The starting design is a 94-residue minibinder that sits against a Bradyrhizobium DUF3883 domain-containing protein, pairing one of its strands with a strand of the target and laying a helix alongside. All structures are computed and all effects on binding are estimated in silico, with nothing measured.

Target sequence: MDGDGYGYDVRSFEPDGQERLLEIKTTCGHERTPFWLTKREVDVAEARSDKYRVRRVFHFRNHAQMFEIAPPLEDALFMTPTTYSAVPR

Starting design: SIFSVSFSFEGYKYIVEQDSPGVLIEKLVSALLALKVEIKNKPKEERIKLNAKLKELLIKIVKKLEKIPEVSDKQIKEFKIIANVAINKVYKNQ

Co-folded model of the target and the binder:
């Protein structure tokens, strides 16, 4: 729950002080390998869309490459919700 | 508790903050890997210098991790192994 509760991995500051909130998603697989986003990550991306960036690193162990996704995330990603929170009635 | 490591690289400042030492270390490896990939996109003449600076950064981060009591010696050893693989281009065919 709180272990990854910020919704991003790294705060980055450019030399001019411009802030970025970086979420880094790695895979040993190819560029189109699916990855997981928590609800918190999606919420922060929407709330801080001007600063939030997803950096996707693929082929992690063999000539790693990277691309960056800026919000709105749905412009670049097909996202399928997969988790339910449940409480008794 | 908040566990934090900050560092600078090539004029940028980075802050990694997590509420778990294990997650902090995981995210530091990810940050170093992202920097390594950015260096690969630089002209050849810049890459040698930047890779050397990245190795110096790894050493500085290890020293900062050693000052966090909640980070175990085992976690630091594992960080060194994984981070060195990430930044030294030790590739294995998959």
């Amino acid at each position: 729950m709180d272990g990854d509760g910020y919704g991003y991995d790294v705060r980055s500051f450019e030399p001019d002080g411009q802030e970025r909130l970086l979420e880094i998603k790695t895979t040993c697989g190819h560029e189109r390998t699916p990855f997981w986003l928590t609800k918190r990550e999606v919420d922060v991306a929407e709330a801080r869309s001007d600063k939030y960036r997803v950096r996707r690193v693929f082929h992690f162990r063999n000539h790693a490459q990277m691309f960056e996704i800026a919000p709105p995330l749905e412009d670049a990603l097909f996202m399928t919700p997969t988790t339910y929170s449940a409480v008794p009635r | 508790s908040i566990f934090s490591v900050s560092f600078s690289f090539e004029g940028y400042k980075y802050i990694v903050e997590q509420d778990s030492p294990g997650v902090l270390i995981e995210k530091l490896v990810s940050a170093l890997l992202a920097l390594k990939v950015e260096i690969k996109n630089k002209p050849k003449e810049e890459r040698i210098k930047l890779n050397a600076k990245l190795k110096e950064l790894l050493i500085k981060i290890v020293k900062k991790l050693e000052k966090i009591p909640e980070v175990s010696d085992k976690q630091i050893k594992e960080f060194k192994i994984i981070a060195n693989v990430a930044i030294n281009k030790v590739y294995k065919n998959q």

On the binder's second strand, Lys13 and Ile15 form backbone hydrogen bonds with target Phe13 and Arg11, while Tyr14 and Val16 rest on target Val10. On its first helix, Lys27 and Glu38 form salt bridges with target Asp9 and Arg55, and Ser30, Leu33 and Val37 cover a largely hydrophobic surface that includes target Ile24, Val57, Phe60 and Met66. Each candidate carries replacements in the binder and is compared with the parent sequence, the best design up to that point.

The replacements G11F, K13S and Y91S have a clear predicted effect: they sharply lower affinity. No reliable pose emerges. In the parent, Gly11 lies in a loop near target Pro15, Lys13 lies against target Phe13, and Tyr91 rests on target Arg61, Asn62 and His63. Added loop bulk or packing lost to the serines could each be responsible.

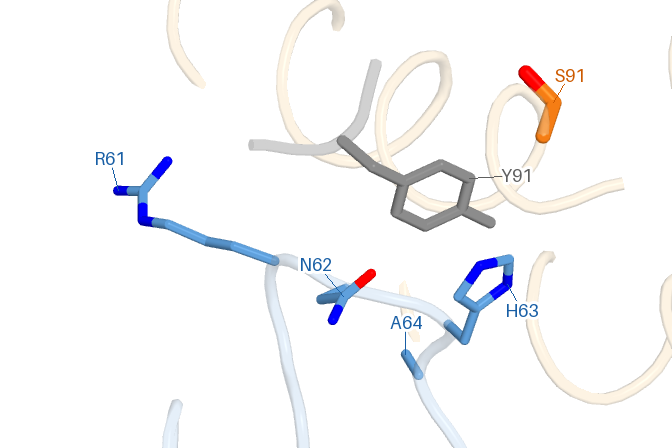
Y91S overlaid on the parent pose near target Arg61, Asn62 and His63, with the old side chain gray, the new one orange and target residues blue. Only one of the repeated predictions is pictured each time, with dashes for its possible hydrogen bonds; the text goes by what most predictions agree on, which may be fewer bonds.

Together, Y14M, I15Y and L33W probably make no difference to binding. Met14 still covers target Val10 and Ser12, and Tyr15 preserves the strand pairing. Trp33 exchanges target Thr26 for Ala64, while neighboring helix contacts are both gained and lost. These positions appear to accept other large, mostly nonpolar side chains.

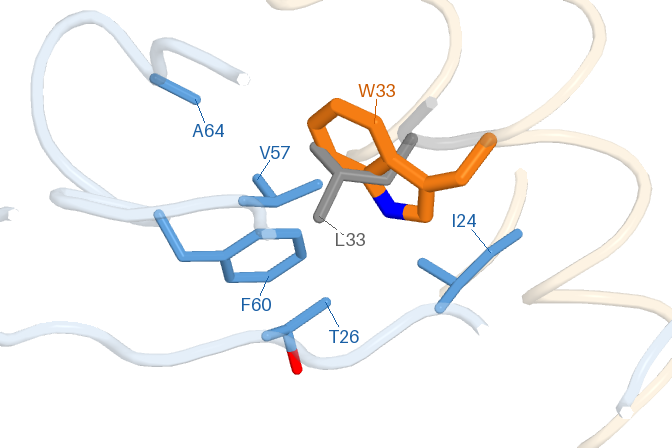
L33W beside target Thr26, Val57, Phe60 and Ala64.

Against the parent sequence, Y14E, A34Y and E38D are predicted to give a poorer binder. The candidate cannot be placed with confidence. Glu14 puts a charge where a ring covered target Val10, Tyr34 adds bulk near target Ile24 and Met66, and Asp38 shortens the partner of target Arg55. Their effects cannot be separated here.

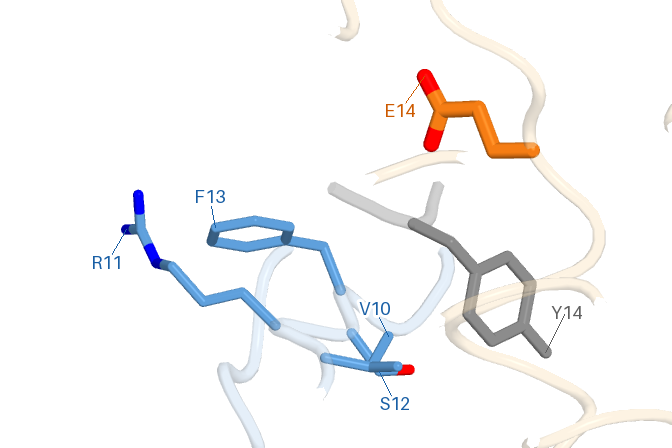
Y14E overlaid on the parent pose near target Val10 and Ser12.

With K27Q, A34R and K40R, the binder appears to bind much less tightly, and its pose is uncertain. Gln27 lacks the charge that paired with target Asp9, and Arg40 alters a hydrogen-bond donor to the target Ala64 backbone. Arg34 may be crowded or repelled by target Arg55.

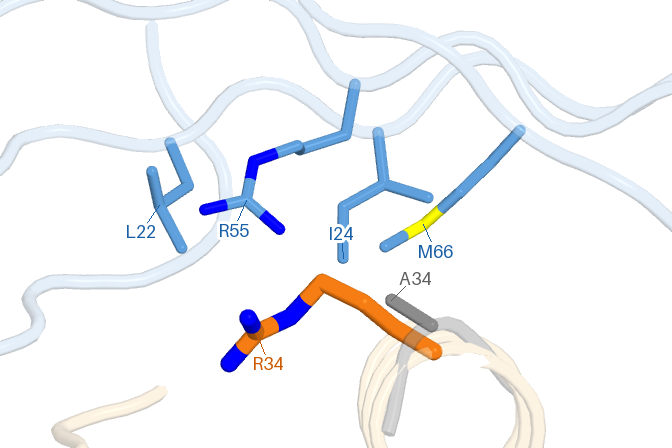
A34R near target Ile24, Arg55 and Met66.

Evaluated in silico, S30K looks like a large upgrade. Ser30, on the first helix, only packed against target Ile24. Lysine keeps that contact, hydrogen-bonds to the Ile24 backbone and forms a salt bridge with target Asp9. A long aliphatic stem ending in a positive charge seems well suited to a hydrophobic spot bordered by acidic residues. This candidate becomes the parent sequence.

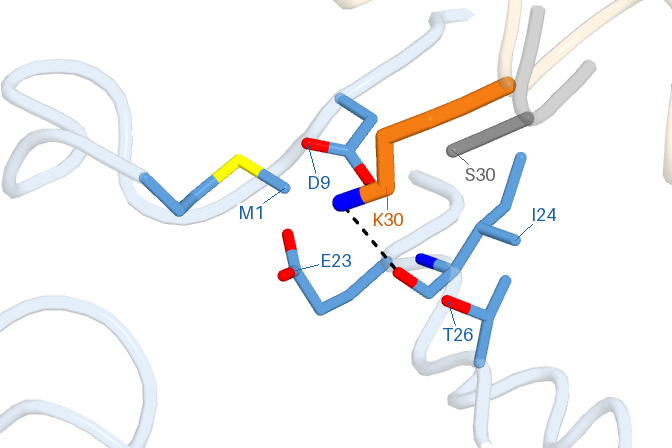
S30K with target Asp9, Glu23 and Ile24.

The modelled effect of E17D, E26D and L33F is to lower affinity. Asp17, on the pairing strand, only grazes target Tyr6 and Arg11, Asp26 has no persistent partner, and Phe33 meets target Val57 and Phe60 as leucine did. The contacts do not explain the decline.

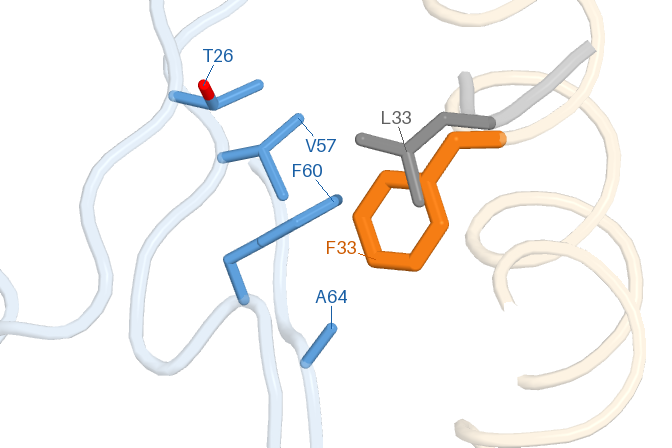
L33F beside target Val57 and Phe60.

Combining I15W, E17A and K27Y probably impairs binding severely. No dependable pose is found. Tyr27 gives up the charge facing target Asp9, and Trp15 may be awkward beside target Phe13, although tyrosine was accommodated there. Ala17 removes only a glancing contact with target Tyr6.

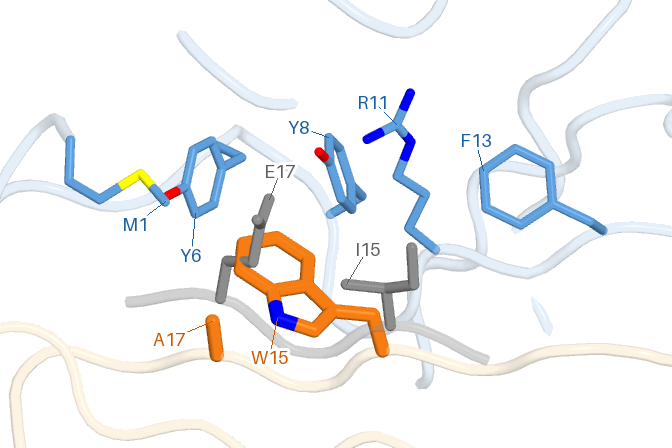
I15W and E17A near target Tyr6, Arg11 and Phe13.

Relative to the parent sequence, E17Q, L33I and K89R are predicted to give a better binder. Gln17 remains at the fringe of target Tyr6, Ile33 keeps target Phe60 but loses Val57, and Arg89 on the third helix has no stable contact. Binder Asp19 gains a hydrogen bond to target Tyr6. That bond, or removing a negative charge near the target's acidic loop, may help, but no replacement is isolated. All three are carried forward.

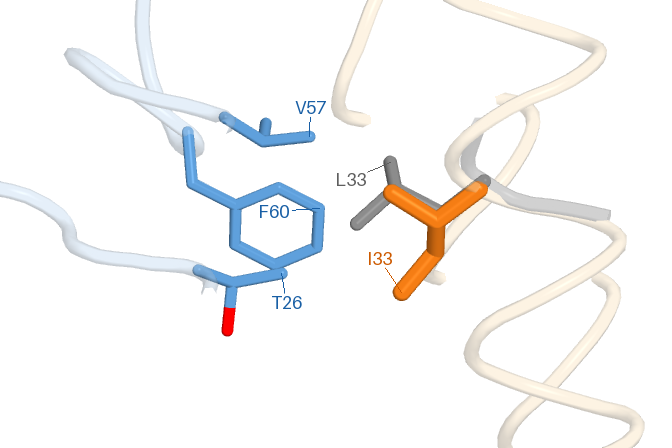
L33I near target Thr26, Val57 and Phe60.

With Q17M, Q18N and D19Y, the binder appears to bind about as tightly. Met17 and Tyr19 lie against target Tyr6, and Asn18 hydrogen-bonds to the target Gly3 backbone, but the hydrogen bond from Asp19 is gone. Gains and losses along this loop may cancel, and the parent is retained.

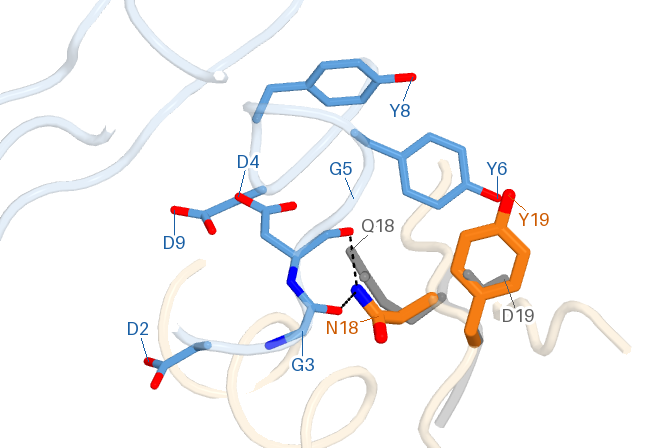
D19Y and Q18N near target Gly3, Asp4 and Tyr6.

In silico, I2L, K30G and V90L look like a large downgrade. The pose shifts, and Gly30 loses lysine's salt bridges to target Asp9 and Glu23, along with the hydrogen bond to target Ile24. Positions 2 and 90 make little or no contact either way. Given the result for S30K alone, losing the lysine is the likeliest cause.

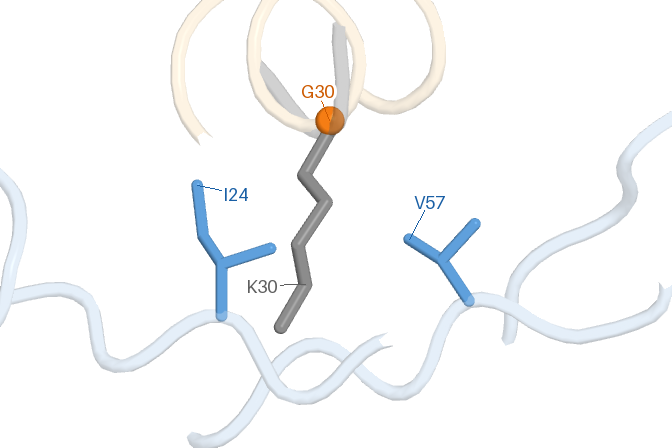
K30G near target Ile24 and Val57, with the parent binder overlaid on the new pose.

The computed consequence of K13W, Y14N and V90L is a steep fall in affinity. The model settles on no convincing pose. Trp13 adds bulk at the strand pairing with target Phe13, while Val90 had no regular partner. Asn14, like the earlier glutamate, may be too polar to cover target Val10.

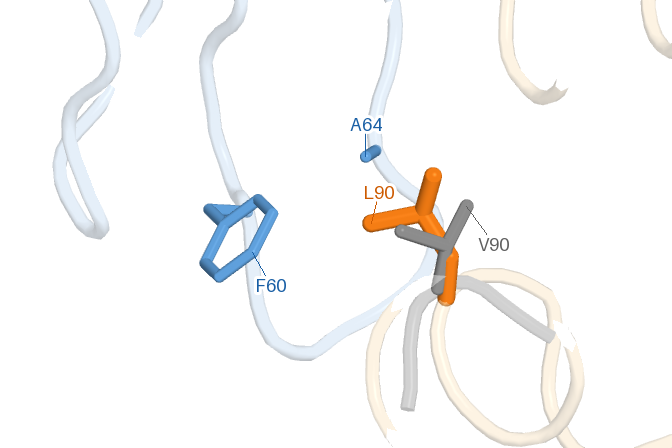
V90L near target Phe60 and Ala64.

A31L probably leaves binding unchanged. Leucine extends from the first helix onto target Val10 and Ile24, which alanine scarcely reached, but binder Lys30 stops packing against target Asp9. The extra hydrophobic contact may be offset by disturbing this neighbor, and it is not carried forward.

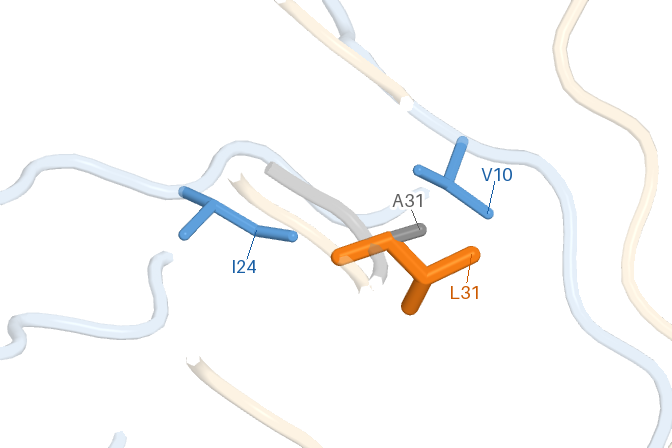
A31L beside target Val10 and Ile24.

Compared with the parent sequence, N93H is predicted to give an equivalent binder. Neither side chain at this position near the C-terminus holds a consistent target contact in these models, which fits the lack of effect.

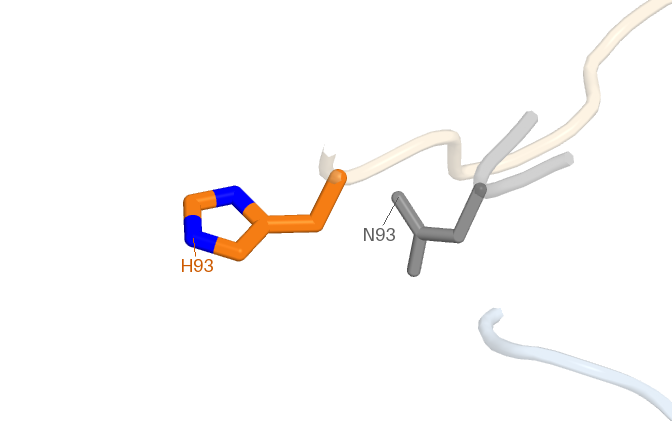
N93H, with the parent binder overlaid on the new pose and no target residue close enough to draw.

With G11D, the binder appears to bind far less tightly, and no trustworthy pose remains. Gly11 only brushes target Phe13, Glu14 and Pro15, yet this replacement suffices for the loss. Repulsion from target Glu14 could contribute. Because the Phe11 candidate also fared badly, a broader inference is that the loop needs glycine's small size or backbone freedom.

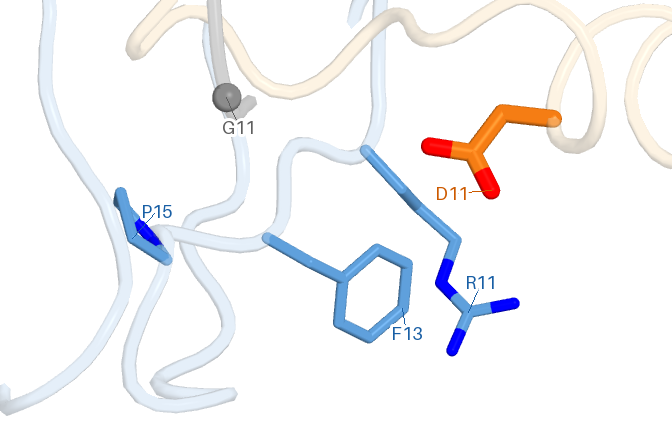
G11D overlaid on the parent pose near target Arg11, Phe13 and Pro15.

Assessed computationally, K30Y, V37L and E38S look like a major downgrade. Tyr30 lies against target Ile24, Thr26 and Phe60 but makes none of lysine's polar bonds, and Ser38 loses the salt bridge to target Arg55. Leu37 adds contact with target Val57, which apparently cannot make up for the missing charge pairs.

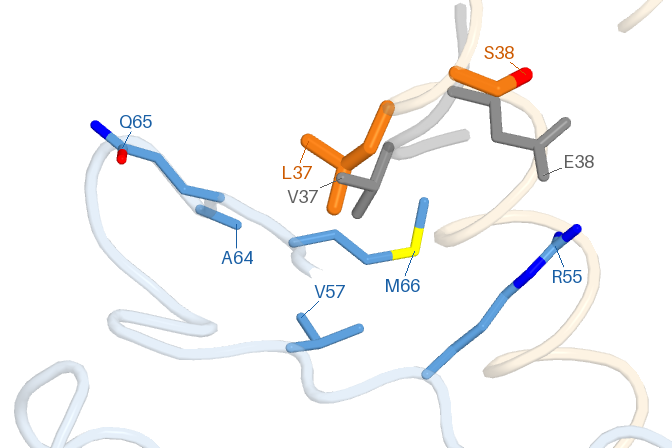
V37L and E38S near target Arg55, Val57 and Met66.

The predicted effect of Q18S, K36A and V37L is to raise affinity. Leu37 keeps valine's contacts with target Ala64, Gln65 and Met66 and also reaches Val57, this time with Lys30 and Glu38 in place. Ser18 only skims the target, and Ala36 has no lasting contact. Binder Ile33 regains target Val57, while Lys27 trades its salt bridge to target Asp9 for a hydrogen bond to the target Tyr8 backbone. Fuller hydrophobic packing is a plausible explanation, though Leu37 is not tested alone. This candidate becomes the parent sequence.

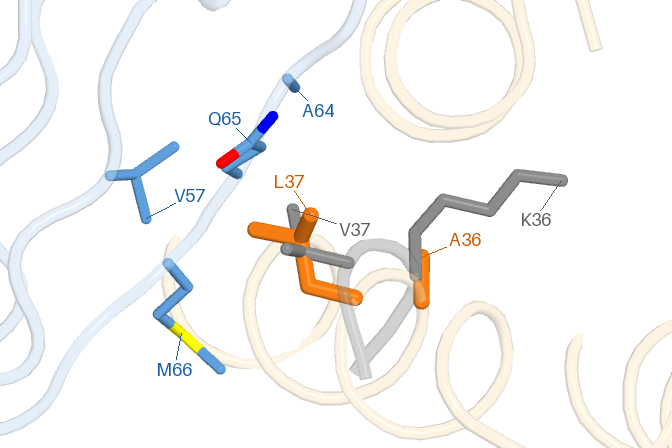
V37L and K36A near target Val57, Ala64, Gln65 and Met66.

E78D probably has no effect on binding. It preserves the charge at a position on the third helix where neither side chain engages the target.

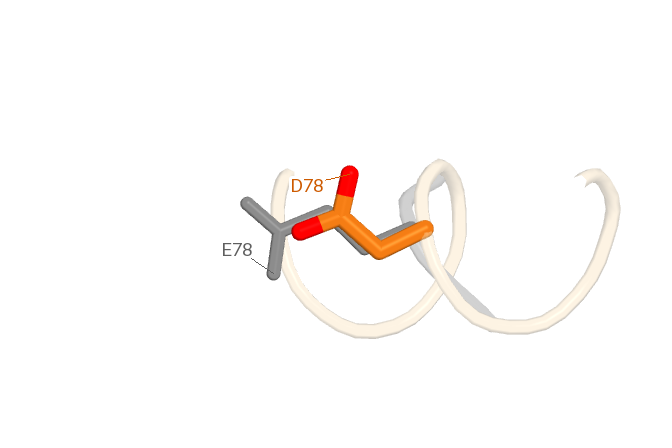
E78D, with no target residue close enough to draw.

Against the parent sequence, E38D, D73K and A86N are predicted to leave binding about the same. Asp38 maintains the salt bridge to target Arg55, and Lys73 makes no sustained contact. Asn86 meets target Phe60, while Ile33 loses target Val57. The tolerance for Asp38 suggests that Y14E or A34Y caused the earlier decline. The parent is retained.

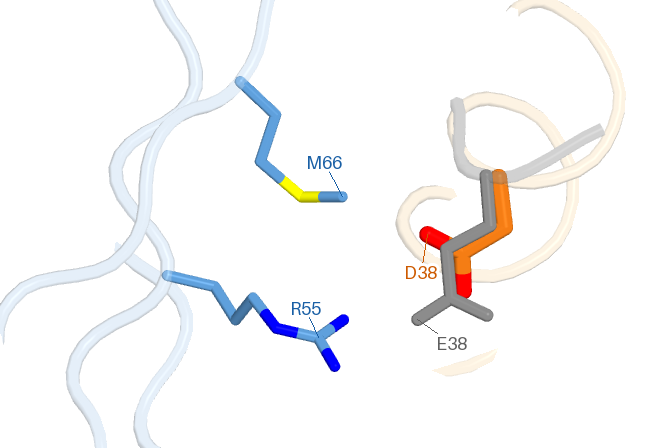
E38D beside target Arg55 and Met66.

The best design overall carries E17Q, Q18S, S30K, L33I, K36A, V37L and K89R, and is predicted to bind far better than the starting design. In its confidently modelled interface, Lys27 pairs with target Asp4, Arg89 rests on target Phe60, and Asn93 hydrogen-bonds to target Asn62.

Final design: SIFSVSFSFEGYKYIVQSDSPGVLIEKLVKALIALALEIKNKPKEERIKLNAKLKELLIKIVKKLEKIPEVSDKQIKEFKIIANVAINRVYKNQ

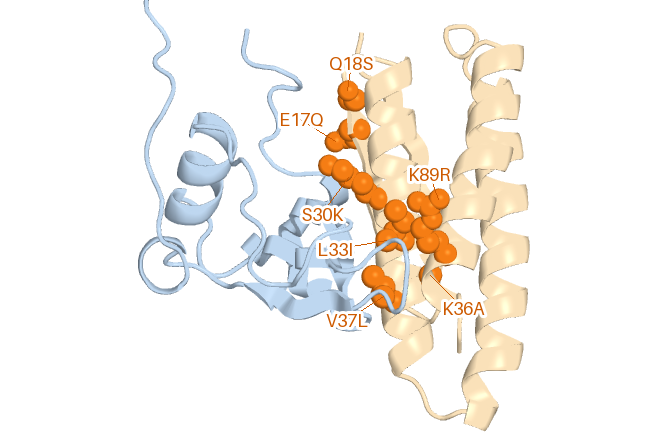
The final complex, with the target pale blue, the binder pale orange and side chains that differ from the start as orange spheres.

For this target, the predictions favor a strand that pairs through binder positions 13 and 15, with glycine at 11 and a large nonpolar or aromatic residue at 14 over target Val10. On the helix, the best-supported feature is Lys30, which bridges to target Asp9 while engaging Ile24. Weaker evidence, from combined replacements, favors lysine at 27 near the target's acidic residues, glutamate or aspartate at 38 opposite target Arg55, and aliphatic residues at 33 and 37 over target Val57, Phe60 and Met66. The predictions argue against replacing Gly11 or Lys30 and, more tentatively, against strongly polar residues at 14, bulky residues at 34, and losing the charge at 27 or 38.